# Reshaping a minibinder against a Dabb family protein

The target was a Dabb family protein from Tenacibaculum maritimum, possibly one domain of it: MNHELLEGKIRHIVLFKFKESITTSERNEVIKRFTDLRNTTKNGKKYIHSIEYGNQNSKEGVDKDYEIAFLVTFNSLADRDYYVGKPFLTAPGTFDPQHDAFKNFVGPFLDLENANGGVLVFDYVLKY

The starting binder had 64 residues: MREFTPFQYDMFINGTRDFVANSSDRGRLRYRLRLLEARIKTTDDPDRKREYKEVYELVKERLK

Predicted structure:
Amino acid sequence: MNHELLEGKIRHIVLFKFKESITTSERNEVIKRFTDLRNTTKNGKKYIHSIEYGNQNSKEGVDKDYEIAFLVTFNSLADRDYYVGKPFLTAPGTFDPQHDAFKNFVGPFLDLENANGGVLVFDYVLKY
Amino acid sequence: MREFTPFQYDMFINGTRDFVANSSDRGRLRYRLRLLEARIKTTDDPDRKREYKEVYELVKERLK
């Protein structure tokens, strides 16, 4: 039953590595702003199925220094594309301006110069 | 220095524009300036070089 409700949805995994200088308070603000995106809209209606998050706690040693994971679930590829927006969709009205503002906010906090890039995004269509 | 992917570039450059507009942290502004200097010196992309220089001047103005 519950598997059938989720099959075909789009999972959008986002991992962050923050710069060393970023404080706990700043990390908490990022979490709040990211999770608040669950309320963002497309054509006046909420379109994000869910946002979940958690801190990295594997001891296997292959986490690549990522600290925190967010899992965003969309009902369609089109909703995922609207959310992701720039640089792939740039015309006004074609992308989510709330998520775009979030990206601008969080970018300076991320260790983009890190060998692993400071952000990892991995998307899939849920099959099982 | 490894070039940013298009996604990373967008986060870096537009994130820096947002930071310049909203932050008074001079230490972090100076750090941003050095990141931009490194990118200006190493990028092979003339469009990115132009934009890095533009944003560099914005940060520099905040530090006067």
């Amino acid at each position: 039953m519950n598997h059938e409700l989720l099959e075909g949805k789009i999972r959008h995994i986002v991992l962050f590595k923050f710069k060393e200088s970023i404080t706990t308070s700043e990390r908490n603000e990022v979490i709040k702003r990211f999770t608040d995106l669950r309320n963002t809209t497309k054509n006046g209606k909420k379109y994000i199925h869910s946002i979940e998050y958690g801190n990295q706690n594997s001891k296997e040693g292959v986490d690549k220094d990522y600290e925190i994971a967010f899992l965003v679930t969309f009902n369609s590829l089109a909703d995922r594309d609207y959310y992701v927006g720039k640089p792939f969709l740039t015309a006004p009205g074609t992308f989510d301006p709330q998520h775009d503002a979030f990206k601008n906010f969080v970018g300076p906090f991320l260790d983009l110069e890190n060998a692993n890039g400071g952000v990892l995004v991995f998307d899939y269509v849920l099959k099982y | 220095m490894r070039e940013f992917t298009p996604f990373q570039y967008d986060m870096f450059i537009n994130g820096t524009r947002d930071f310049v507009a909203n932050s008074s942290d001079r230490g972090r502004l100076r750090y941003r300036l050095r990141l931009l200097e490194a990118r200006i010196k190493t990028t092979d992309d003339p469009d990115r070089k132009r934009e890095y220089k533009e944003v560099y001047e914005l940060v520099k103005e905040r530090l006067k």

The site comprised a target helix, carrying K103, N104 and P108, and nearby loops. The binder's first helix lay against that helix, its opening loop met the target loop around L112, and its second helix reached target K19, S21 and E26. All structures and binding effects here were computed, and none was tested experimentally. Each design was made from the running best, initially the starting binder, and compared with it.

## Polar and hydrophobic contacts across the site

The first design made the change N14G in the binder's first helix, where the asparagine grazed target N104. Against the running best, predicted binding was about a tie. Glycine kept the faint contact, suggesting that the side chain contributed little. The starting binder stayed in place.

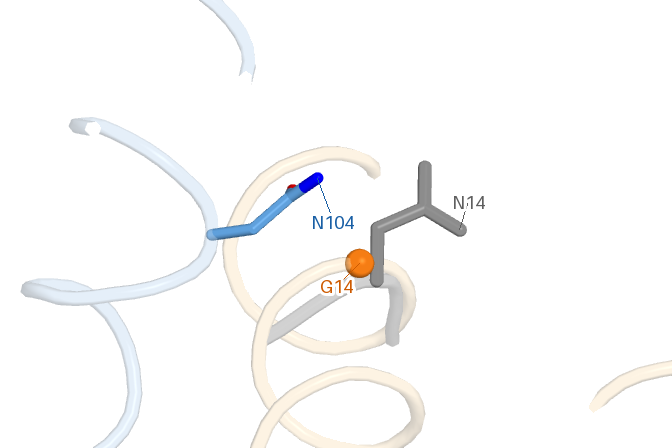
Binder N14G beside target N104, with the old side chain gray, the new one orange and target residues blue. Throughout, dashed lines are the polar contacts of just the one model drawn; the discussion ignores those that don't recur across predictions.

Next came D10L and R28L. Binder D10 had rested on target K86 and P87 and formed a salt bridge with K103, close to the like-charged D100. Binder R28 had hydrogen-bonded to the backbone of target S21 and paired with E26. Carrying both leucines, the design was predicted to bind far more weakly and was dropped. It could not be placed reliably on the target. Losing the salt bridges was a plausible cause, though neither change was tested alone.

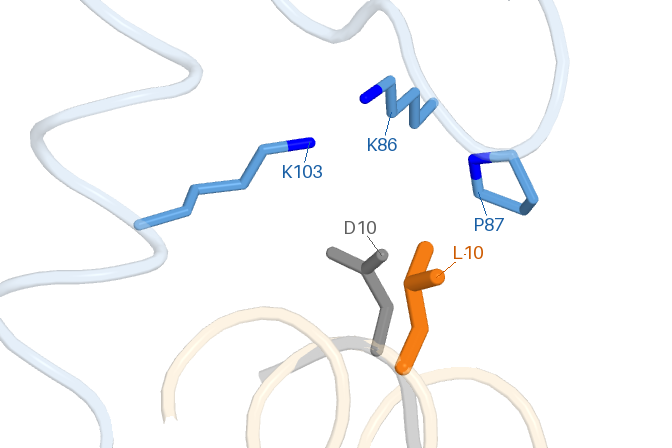
Binder D10L with target K86, P87 and K103.

F4L, F7Y, M11L and F19L changed binder residues that lay against target L112, K103, L110 and P108, respectively. Predicted binding after these changes was far weaker, and they were discarded. No dependable bound arrangement emerged. The surface remained largely hydrophobic, so its shape may have mattered.

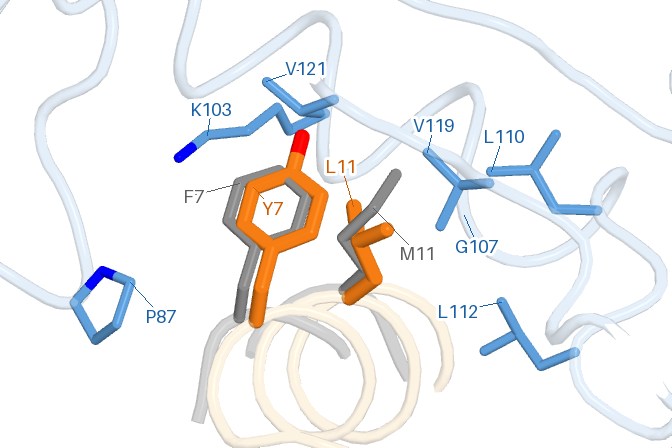
Binder M11L and F7Y among target residues including K103, L110 and V119.

Another design combined F4Y and D18S, where the binder touched target L112 and N104. With these introduced, the computed verdict was essentially no change, and the running best stood. Binder Y4 leaned on target E113 and hydrogen-bonded to it, while binder S18 still met target N104. An added hydrogen bond thus did not guarantee a gain.

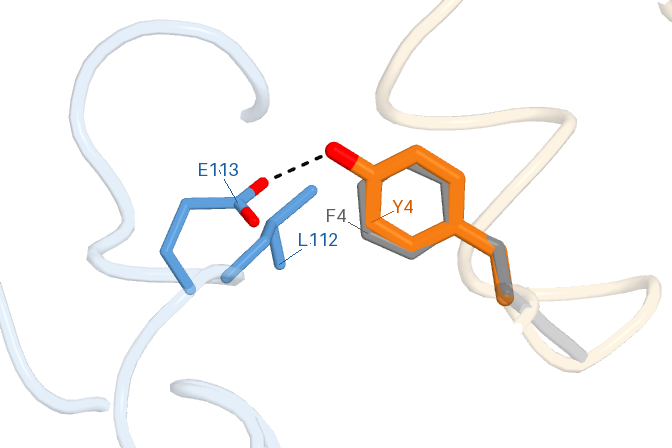
Binder F4Y beside target L112 and E113.

## Around target K19 and P108

Y31E replaced a tyrosine in the binder's second helix that rested against target K19. This change raised predicted affinity, and the design became the running best. Binder E31 formed a salt bridge with the lysine, so a complementary charge probably suited this spot better than an aromatic ring.

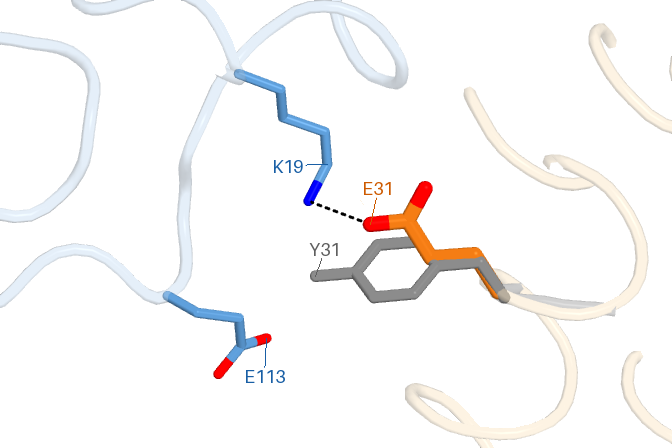
Binder Y31E with target K19 and E113.

On that background came F4I, M11F, F19W and R32K. Binder F4 and M11 had touched target L112 and L110. Binder F19 and R32 had shared target P108, with the arginine near the positive target K19. In predicted binding, the advantage went to the running best by a wide margin. The variant had no trustworthy placement. Larger rings at 11 and 19 may have crowded the interface, but the four effects could not be separated.

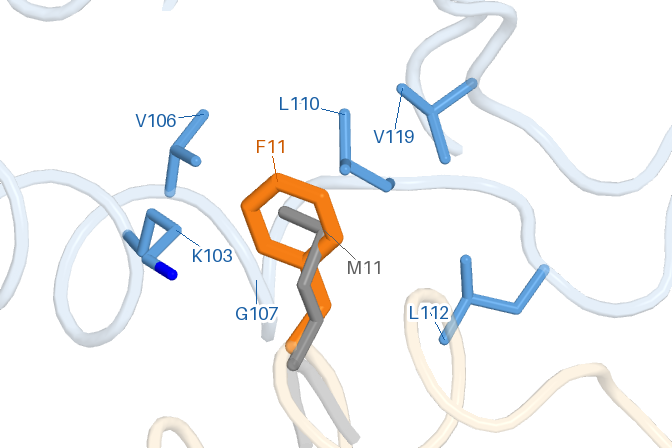
Binder M11F among target residues including K103, V106 and L110.

## The target helix and its neighboring loops

D18Y altered a residue of the binder's first helix that sat against target N104. Carrying it, the binder was expected to bind about as well as the running best, which was retained. The tyrosine reached target F105 as well as N104, and binder R2 and M11 gained contacts, but binder D10 lost its salt bridge to target K103. Gains and losses may have cancelled.

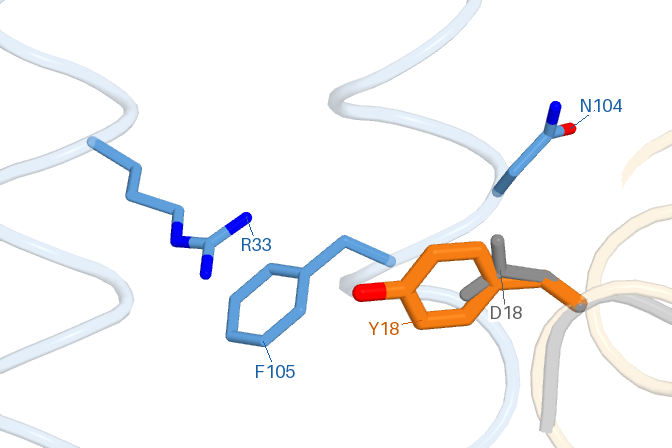
Binder D18Y with target R33, N104 and F105.

The next design brought together F4Y, F7L, R32H and R62K. Binder F4, F7 and R32 had touched target L112, K103 and P108, respectively, while R62, in the binder's third helix, had no lasting target contact. Modelled binding afterward was stronger, and all four changes were carried forward.

Binder Y4 lay against target L112 and E113, hydrogen-bonding to the latter, and binder L7 met target V119 on a strand. Binder H32 kept the contact with target P108 without setting a like charge beside K19. Binder K62 made no steady contact, and E31 lost its salt bridge. Better packing and less repulsion could both have helped, though no single change could be credited.

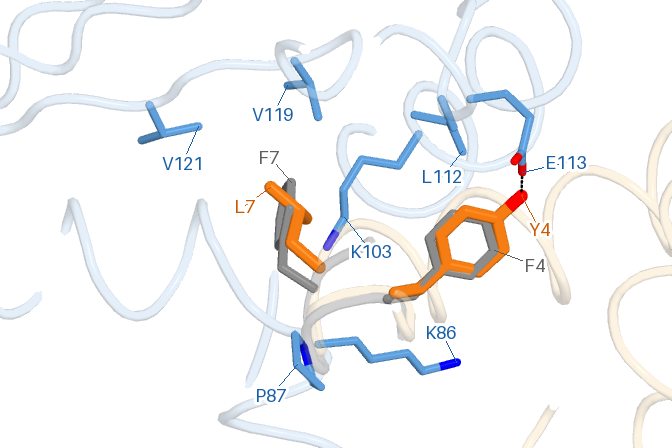
Binder F7L and F4Y with target residues including K103, L112, E113 and V119.

Y4L, Y9L, D18S and H32Q followed. Binder Y4 had engaged target L112 and E113, binder D18 and H32 had touched target N104 and P108, and binder Y9 had no regular partner. With these introduced, the predicted verdict was impairment, so none was kept. Binder L4 only brushed target L112, and binder D10 lost its salt bridge, although new hydrogen bonds appeared, including one from binder Q32 to target K19. The losses probably outweighed those additions.

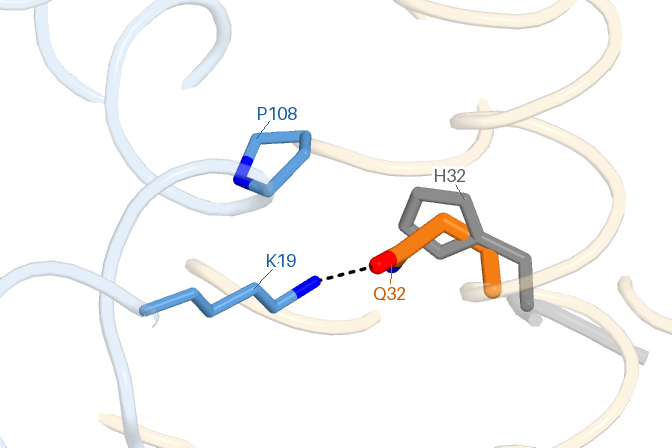
Binder H32Q with target K19 and P108.

## The contact face of the binder's first helix

Y4I, L7A, M11R and R28P came together. On the target, the tyrosine had contacted L112 and E113, the leucine V119, the methionine G107 and L110, and the arginine S21 and E26. The set sharply lowered predicted affinity and was rejected. The complex was too uncertain to read contacts from. A charge at hydrophobic position 11 and a proline in the second helix were both plausible liabilities, since proline cannot donate a helical backbone hydrogen bond.

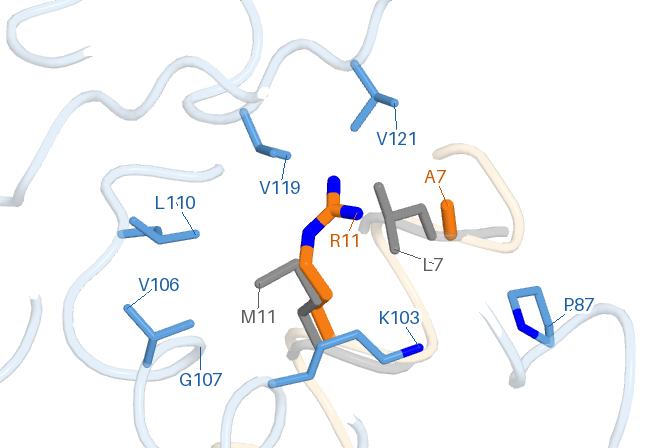
Binder M11R and L7A, laid onto the earlier design's pose, near target G107, L110 and V119.

G15T added a side chain where the binder's glycine lightly touched target N104 and P108. Compared on predicted binding, the running best held a large advantage and stayed. No convincing placement was found for the variant. Glycine lets helices approach closely, and a branched threonine probably needed more room than was available.

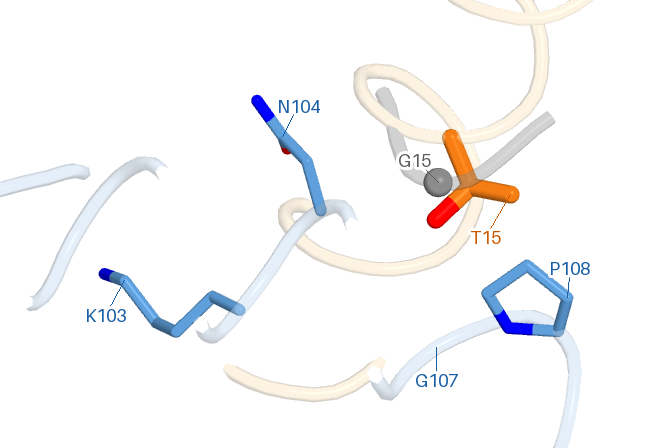
Binder G15T facing target K103, N104, G107 and P108.

L7V and M11L changed the binder leucine on target V119 and the methionine on target G107 and L110. Carrying this pair, the design was predicted to be a stronger binder and became the running best. Binder V7 now met target F88, and binder L11 rested on target K103 and G107. These shorter hydrophobic side chains may have seated the helix more snugly. M11L had also appeared in an earlier, much poorer combination, so it was no assurance of a gain by itself.

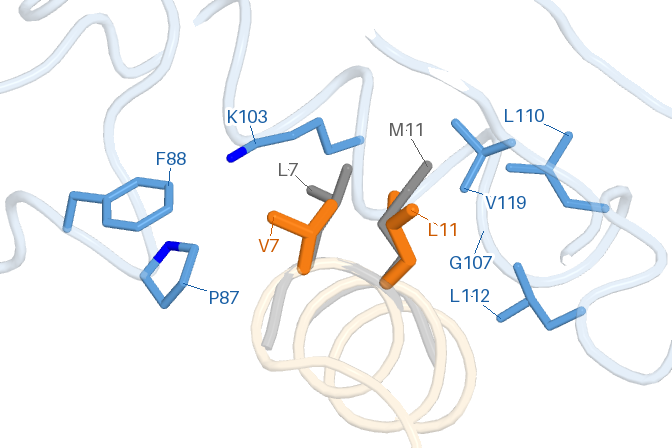
Binder M11L and L7V with target residues including F88, K103, G107 and V119.

Then came Y4R, Q8N, N14Y and F19Y. Binder Y4 had held target L112 and E113, and binder Q8 had hydrogen-bonded to the backbone of target G117. Binder N14 had skimmed target N104, and F19 had lain on target P108. Computed binding after these changes was much weaker, and they were set aside. Binder R4 found no stable partner, and V7 and L11 lost their contacts with target F88 and G107. Binder N8 bonded to the backbones of target L112 and G117, while both new tyrosines kept their predecessors' contacts. Lost packing was a possible cause, although some formed elsewhere.

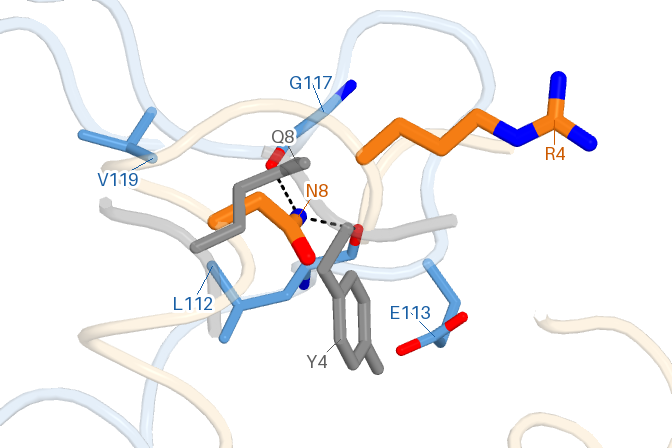
Binder Q8N and Y4R with target L112, E113, G117 and V119.

N14S, T16F, D18S and R28H were tried as a group. Binder N14 and T16 had only grazed target N104 and P108, binder D18 had rested on N104, and binder R28 had bonded to target S21 and E26. With the group introduced, the modelled verdict was severe impairment, leaving the running best unchanged. The serines preserved the old contacts, and binder F16 settled against target P108. Binder H28 hydrogen-bonded to target E26 but lacked the salt bridge and the bond to S21. Arginine's reach and charge may have been missed, though the bulk at 16 could also have hurt.

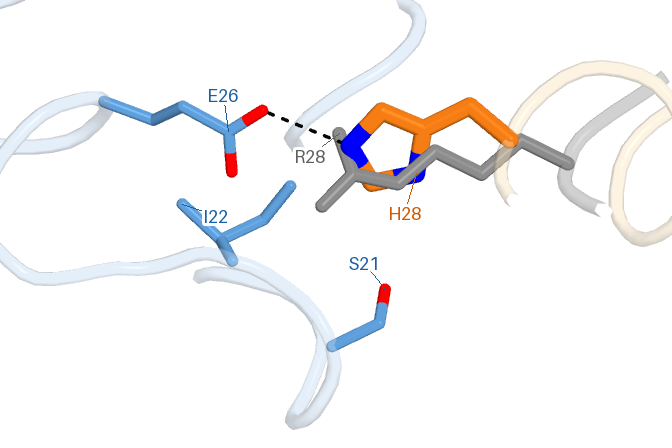
Binder R28H with target S21, I22 and E26.

G15A added just a methyl group to the binder glycine that skimmed target N104 and P108. It greatly lowered predicted affinity and was not kept. Alanine pressed against both residues, while binder V7 and L11 lost target F88 and G107, and binder R2 and D10 gained contacts. Together with G15T, this suggested that even a small side chain here disturbed the seating of the helix.

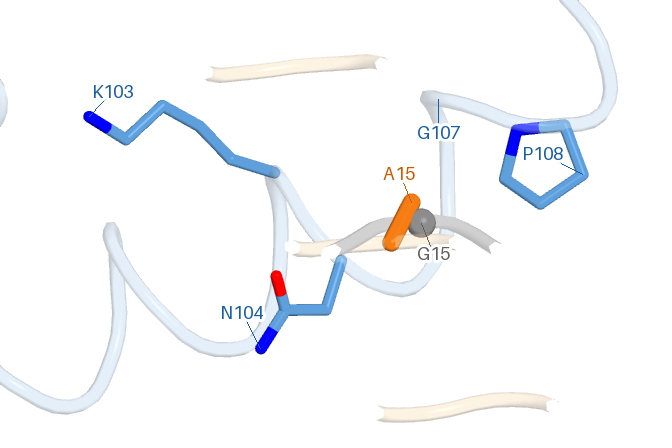
Binder G15A facing target K103, N104, G107 and P108.

## Around target L112 and E113

F12L and L35F changed two lightly engaged binder residues, the first near target L112 and the second near target K19 and E113. In predicted binding, the advantage lay heavily with the running best, which remained. Binder L12 still only brushed its neighbor, whereas F35 made fuller contact with target E113. Elsewhere, binder V7 and R28 gained contacts and D10 lost its salt bridge. These shifts did not clearly explain so large a decline.

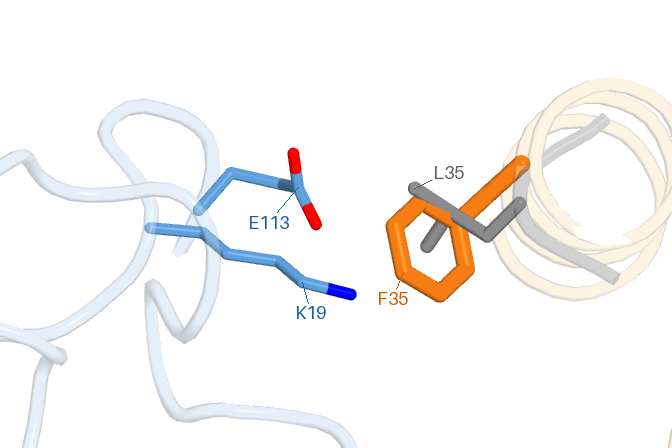
Binder L35F with target K19 and E113.

L11E and R39Y replaced the binder leucine on target K103 and G107 and a second-helix arginine that formed a salt bridge with target E113. Carrying them, the binder was expected to be far weaker, and they were dropped. Its position on the target was unresolved. Burying a carboxylate and removing a charge pair could each have been costly.

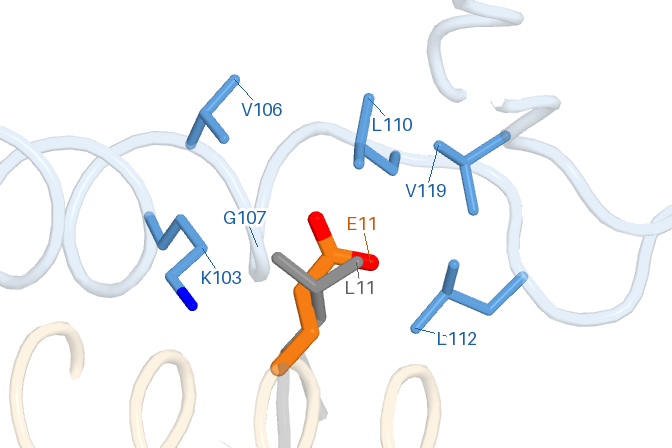
Binder L11E, laid onto the earlier design's pose, near target K103, G107 and L110.

## The whole interface

The best design overall was the one produced by L7V and M11L. It differed from the start by F4Y, F7V, M11L, Y31E, R32H and R62K, and was predicted to bind far better, in a confidently modelled complex.

Its sequence was: MREYTPVQYDLFINGTRDFVANSSDRGRLREHLRLLEARIKTTDDPDRKREYKEVYELVKEKLK

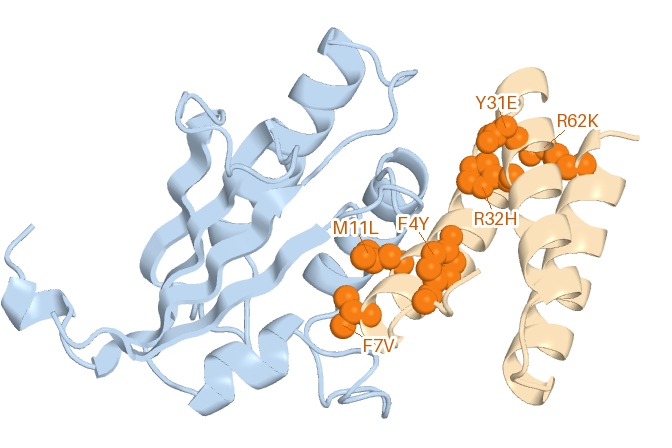
The final complex, with the target pale blue, the binder pale orange and side chains that differ from the start as orange spheres.

The predictions favored a close-fitting first helix, with compact hydrophobic residues at binder positions 7 and 11 against target F88, K103 and G107, and glycine at 15. Around it, they favored a binder with tyrosine at 4, able both to pack and to hydrogen-bond at target L112 and E113, and with F19 and H32 on target P108. Apart from the glycine, these preferences rested on grouped changes.

The favored binder also kept Q8 bonded to the target backbone, and salt bridges from its D10, R28 and R39 to target K103, E26 and E113, respectively. Glutamate was preferred to tyrosine at binder position 31, although its salt bridge did not persist, while positions 14 and 18 tolerated some variation. The predictions argued most directly against adding a side chain at 15, and more tentatively against a charge or large ring at 11, losing the aromatic ring at 4, or giving up those three salt bridges.